# Reshaping a minibinder on the strands of an acyltransferase

The binder covers a patch of short β-strands and connecting loops on its target, an acyltransferase. This surface offers backbone groups for hydrogen bonding, along with hydrophobic side chains and several positive charges.

Target sequence: MITIGKNFYLNAHCHLLGEITIGNDVLVGPKTIIWGRDHGISKDQLIREQNHIKDPIIIGNDVWIGANVTILKGVKIEDGAVIGAGSVVTKNVPENSICVGNPAKVVKYRS

Starting minibinder, 93 residues: DDKFKFKFEFDEKKETFVLKPPGDNVLYPQGIRVEETKDGGKIATGRFFILDKDNKPVYFAFKSIKKKDKKAVFFISKDPEKVDKAAKKAEKQ

Folding the sequences together gives this model.
């Protein structure tokens, strides 16, 4: 289930999987992957035999996600966040922060 | 005559478009926009593909129109011209 607010633009060649909630005024660059599930990786079973672990991705309002970004399951991207191109987002992104890298980390805040 | 089971809804309380792809398939957008109209309505447009059981792409176009105080209408087809024609007709009503 994918829910989308107003004034949303998602560029070509993106991949969307799982439960994804997107607020208002969100921009998504090309080749970005928003991936709301993984395999279980318990050492007691073959990975291919383990159930998927689903965890919703929540994207707030006034967010800019750059090109070629990967957003993993369970990530919450707070209002006003900016995700630099090529980033891998594995943890929640604070309000009005600018995050880059793999794994993505806050490098500054909007001002 | 789409064999794929897409579910499209408009959540009146949240004022959001809801897309449920068939099963747990990955959605491969080729551009999606959701815009607010000057009369307080909303229009969602886009193109995307999904992979069939043989990992081959199946392309769709869609348009959804939510006029103020009316139920949302949804058009989806493998043929973009069919979506455009149906949406244009609905916009005049």

The binder meets the patch mainly through its second and third strands and the loop between them. All structures and binding changes described here are computed predictions, not experimental observations. Each mutant carries substitutions in the binder and is compared with the parent sequence, the best design up to that point.

## 1. P29V

Q: What does P29V, in the third strand, do to predicted binding?

A: It becomes stronger, and V29 is kept. Like proline, valine rests against target L10, C14 and L16 and makes a backbone hydrogen bond with H13. It also has the backbone NH that proline lacks, and a new backbone bond forms with target C14. This probably outweighs the loss of packing between binder L27 and target L16.

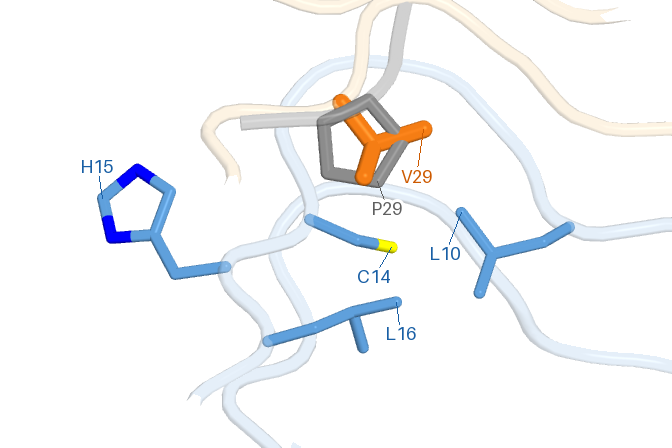
P29V is shown with target L10, C14, H15 and L16, the old side chain in gray, the new in orange and target residues in blue. Only one of the repeated predictions is pictured each time, with dashes for its possible hydrogen bonds; some don't hold up in repeat predictions, and the text doesn't count them.

## 2. N25K

Q: How does the loop substitution N25K fare?

A: Predicted binding is much weaker, so N25 stays. Either side chain only grazes target L16 and L17, leaving the drop unexplained by contacts. Possibly the added positive charge is unwelcome near target R37 and K54, which pair with neighboring binder D24.

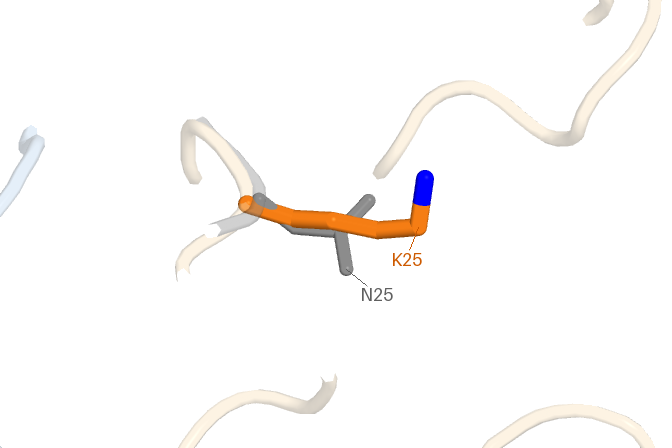
N25K is shown with no target residue close enough to draw.

## 3. Y28N and V34P

Q: What happens when the third strand takes both Y28N and V34P?

A: The mutant has far weaker predicted binding and is dropped. It cannot be placed reliably on the target. In the parent sequence, Y28 lies against target H15, while V34 touches target I4, K6 and F8 and makes backbone bonds with N7 and F8. Losing the aromatic ring could matter, as could proline disrupting the strand pairing, but their effects cannot be separated.

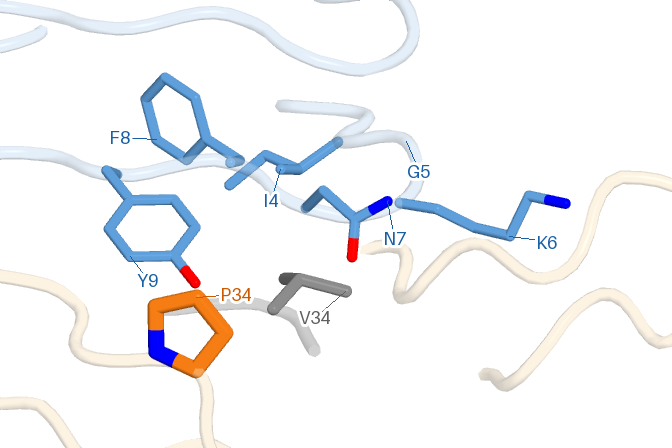
V34P appears with target I4, G5, K6, N7, F8 and Y9.

## 4. T16Y

Q: What follows from T16Y in the second strand?

A: Predicted binding is much weaker, and threonine remains. T16 sits against target I4, whereas tyrosine reaches T3 and G5 as well. The wider contact does not account for the loss, though the bulky ring may fit poorly where a small, strand-favoring residue sat.

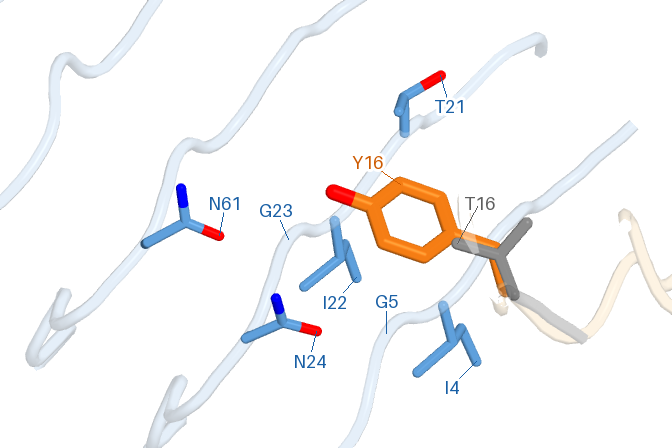
T16Y is drawn among target residues including I4, G5, T21 and I22.

## 5. V26H

Q: How does the binder respond to V26H in the loop?

A: Its predicted binding is far weaker, so V26 is retained. Valine nestles against target L17 and W35, while the mutant has no dependable modelled position. A larger, more polar histidine probably suits this hydrophobic spot badly.

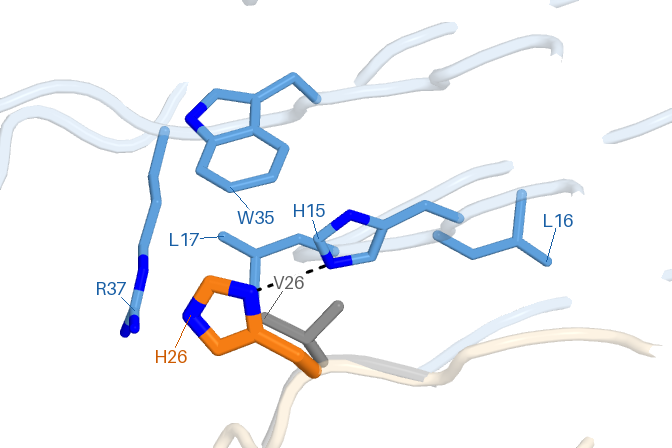
V26H is shown beside target H15, L16, L17, W35 and R37.

## 6. K42R

Q: K42R exchanges one positive residue for another in the fourth strand. What is the result?

A: Predicted binding is stronger, and R42 joins the parent sequence. Both residues lie against target K6, so no new partner explains the gain. Arginine's broad, flat end group may pack more favorably despite the like charges.

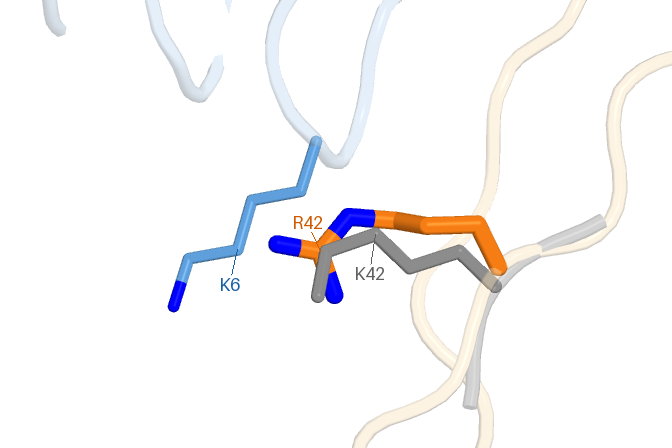
K42R appears next to target K6.

## 7. N25Q

Q: What does the loop substitution N25Q do?

A: It leaves predicted binding about the same and is not adopted here. Glutamine, like asparagine, only brushes target L16 and L17. Tolerance of a longer neutral side chain suggests that lysine's problem is its charge more than its length.

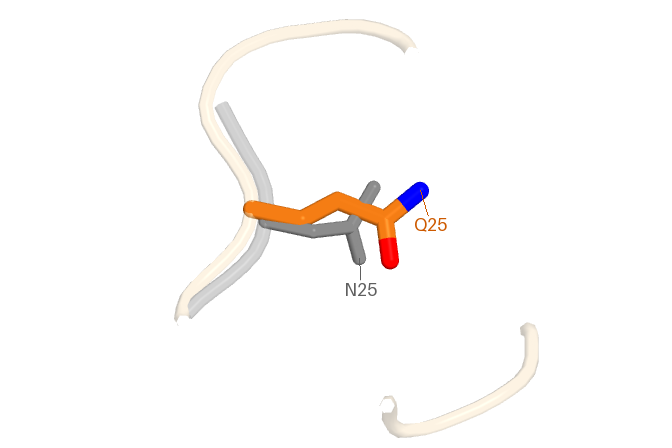
N25Q is pictured without target residues, as none is near enough.

## 8. L19I

Q: How does L19I, in the second strand, compare with the parent sequence?

A: Predicted binding is essentially unchanged, and the parent sequence stands. Both residues form a backbone hydrogen bond with target I2, an interaction that need not depend on where the side chain branches.

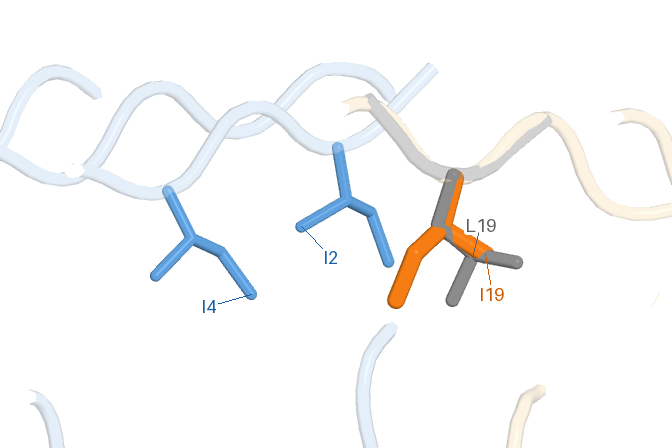
L19I is shown with target I2 and I4.

## 9. Q30A

Q: What comes of shortening a third-strand side chain with Q30A?

A: There is little change in predicted binding, so Q30 stays. Glutamine makes only glancing contact with target N11, A12 and H13, and its side chain seems to contribute little. Alanine gains a backbone hydrogen bond with target A12, without evident net benefit.

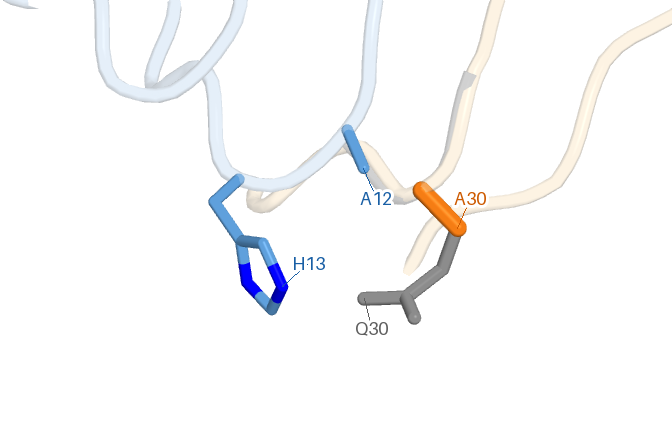
Q30A is drawn alongside target A12 and H13.

## 10. I76F

Q: What is the effect of I76F in the sixth strand?

A: The mutant shows stronger predicted binding, and F76 is carried forward. Neither residue touches the target consistently, so contacts offer no explanation. The larger ring might help the binder's own packing and support the interface indirectly.

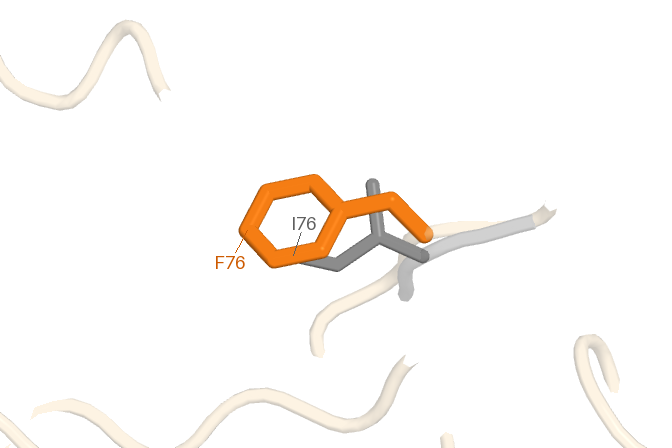
I76F is shown with no target residue in drawing range.

## 11. V34S

Q: V34S puts a small polar residue in the third strand. How does it fare?

A: Predicted binding holds roughly level, and V34 remains. Serine keeps the backbone bond with target F8, hydrogen-bonds to the backbone of N7, and leans on F8 instead of I4. Elsewhere, binder E15, F17 and L19 gain packing with target K6, F8 and I2, respectively, while binder V29, E35 and E36 lose it with target L16, Y9 and K6. These shifts may cancel out.

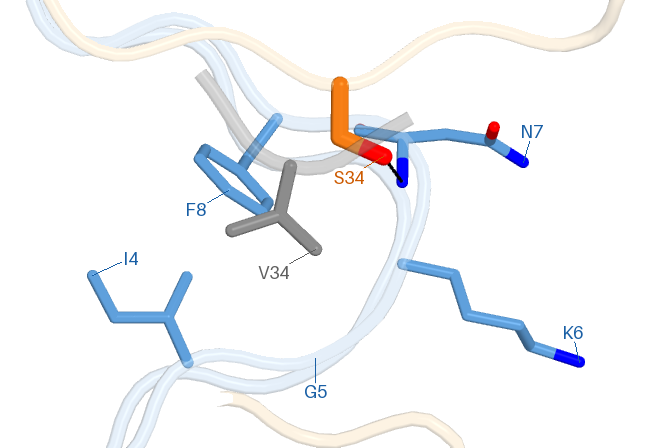
V34S appears with target I4, G5, K6, N7 and F8.

## 12. V29P

Q: What happens when V29P restores the starting residue in the current parent sequence?

A: Predicted binding turns weaker, so valine stays. Packing against target L10, C14 and L16 persists, as does the backbone bond with H13, but the bond with C14 disappears. This mirrors the first mutant and supports the inference that the backbone NH matters here.

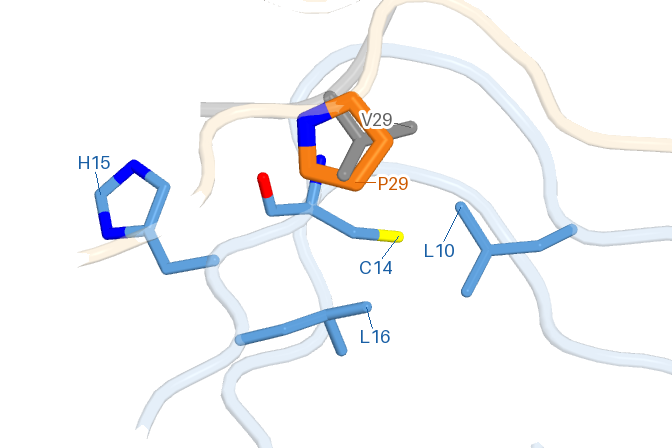
V29P is shown against target L10, C14, H15 and L16.

## 13. D24E and I32R

Q: How do D24E in the loop and I32R in the third strand perform together?

A: They make predicted binding much weaker, and neither is kept. No trustworthy bound arrangement emerges. In the parent sequence, D24 forms salt bridges with target R37 and K54, while I32 contacts target F8 and pairs with the backbone of L10. Arginine may bring charge into a hydrophobic area, or the longer glutamate may misalign the salt bridges; neither is tested alone.

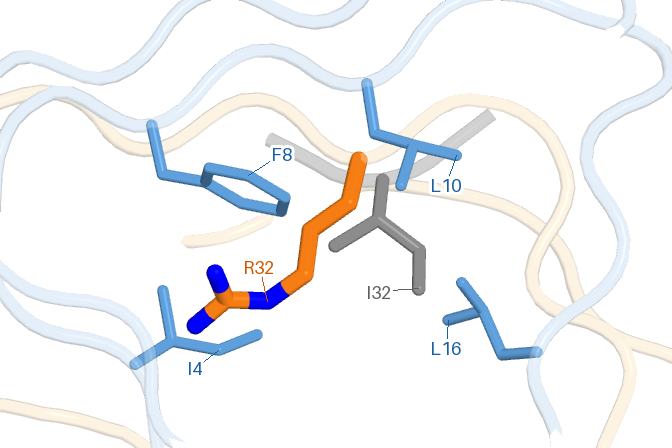
I32R is laid onto the earlier design's pose, with target I4, F8, L10 and L16.

## 14. I32M

Q: What does I32M do at that same strand position?

A: Predicted binding is about equal, so isoleucine is retained. Methionine preserves the contact with target F8 and the backbone bond with L10. It adds packing against L10, while binder V29 loses packing against target C14. The site appears to accept another hydrophobic shape.

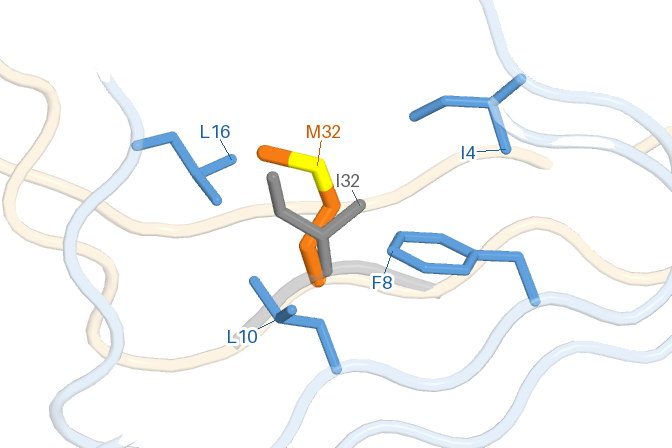
I32M is drawn with target I4, F8, L10 and L16.

## 15. V29L and R42L

Q: What results from placing leucine in the third and fourth strands with V29L and R42L?

A: Predicted binding is weaker, and the pair is discarded. L29 keeps all of valine's partners, and L42 still meets target K6. Binder E36 gains packing and a hydrogen bond with target N7, while binder V34 loses contact with target I4. These changes do not show which substitution is responsible.

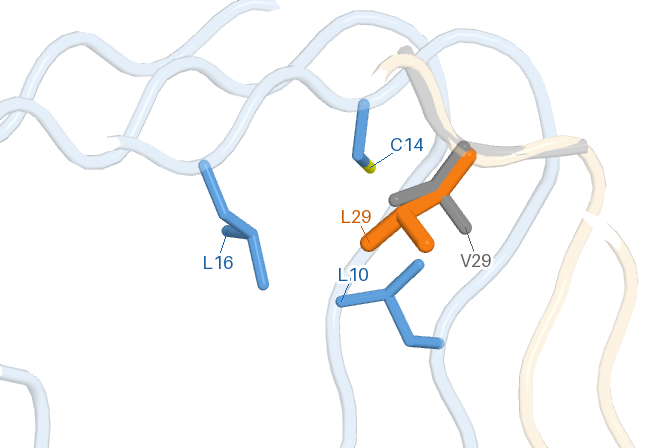
V29L appears beside target L10, C14 and L16.

## 16. L19I and N25Q

Q: What happens when L19I and N25Q are combined?

A: Predicted binding is stronger, and both are kept. I19 retains the backbone bond with target I2, and Q25 still only skims target L16 and L17, so contacts do not explain the gain. Each was neutral alone, before I76F entered the parent sequence. Small effects may add up, or the changed background may matter.

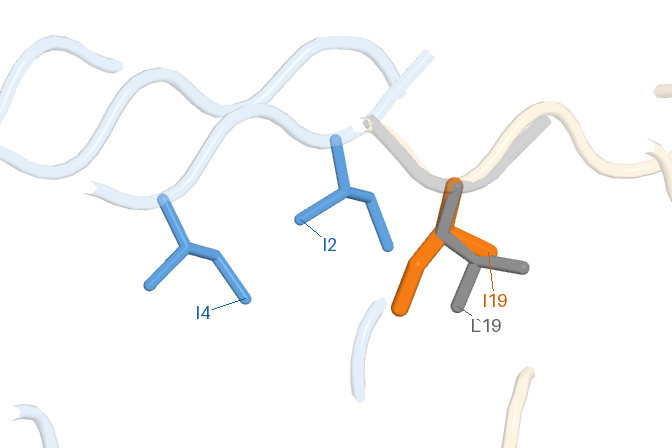
L19I is pictured with target I2 and I4.

## What the predictions favor

The best design carries L19I, N25Q, P29V, K42R and I76F, and its predicted binding is much stronger than that of the starting minibinder.

Final sequence: DDKFKFKFEFDEKKETFVIKPPGDQVLYVQGIRVEETKDGGRIATGRFFILDKDNKPVYFAFKSIKKKDKKAVFFFSKDPEKVDKAAKKAEKQ

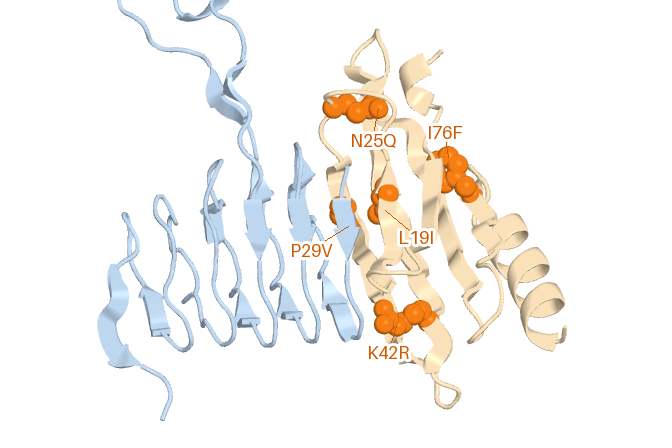
The whole final complex shows the target in pale blue, the binder in pale orange and side chains that differ from the start as orange spheres.

The predictions favor a binder that pairs its backbone with the target's. Binder positions 17 and 19 bond to target I4 and I2, while 27, 29, 32 and 34 follow the target from L16 back to N7. Position 29 does better with valine than proline, probably because it combines hydrophobic packing with an available NH. Position 32 accepts hydrophobic isoleucine or methionine, and 34 accepts valine or serine.

Around this pairing, the favored binder has compact T16 against target I4, nonpolar V26 against target L17 and W35, and R42 beside target K6. It retains aromatic Y28 on target H15 and acidic D24 at target R37 and K54, although neither is tested separately. Binder F76 and the pairing of I19 with Q25 help without new target partners.

The predictions argue against tyrosine at binder position 16, lysine at 25, histidine at 26 and proline at 29. They also disfavor Y28N with V34P, D24E with I32R, and V29L with R42L, with the evidence applying to each pair as a whole.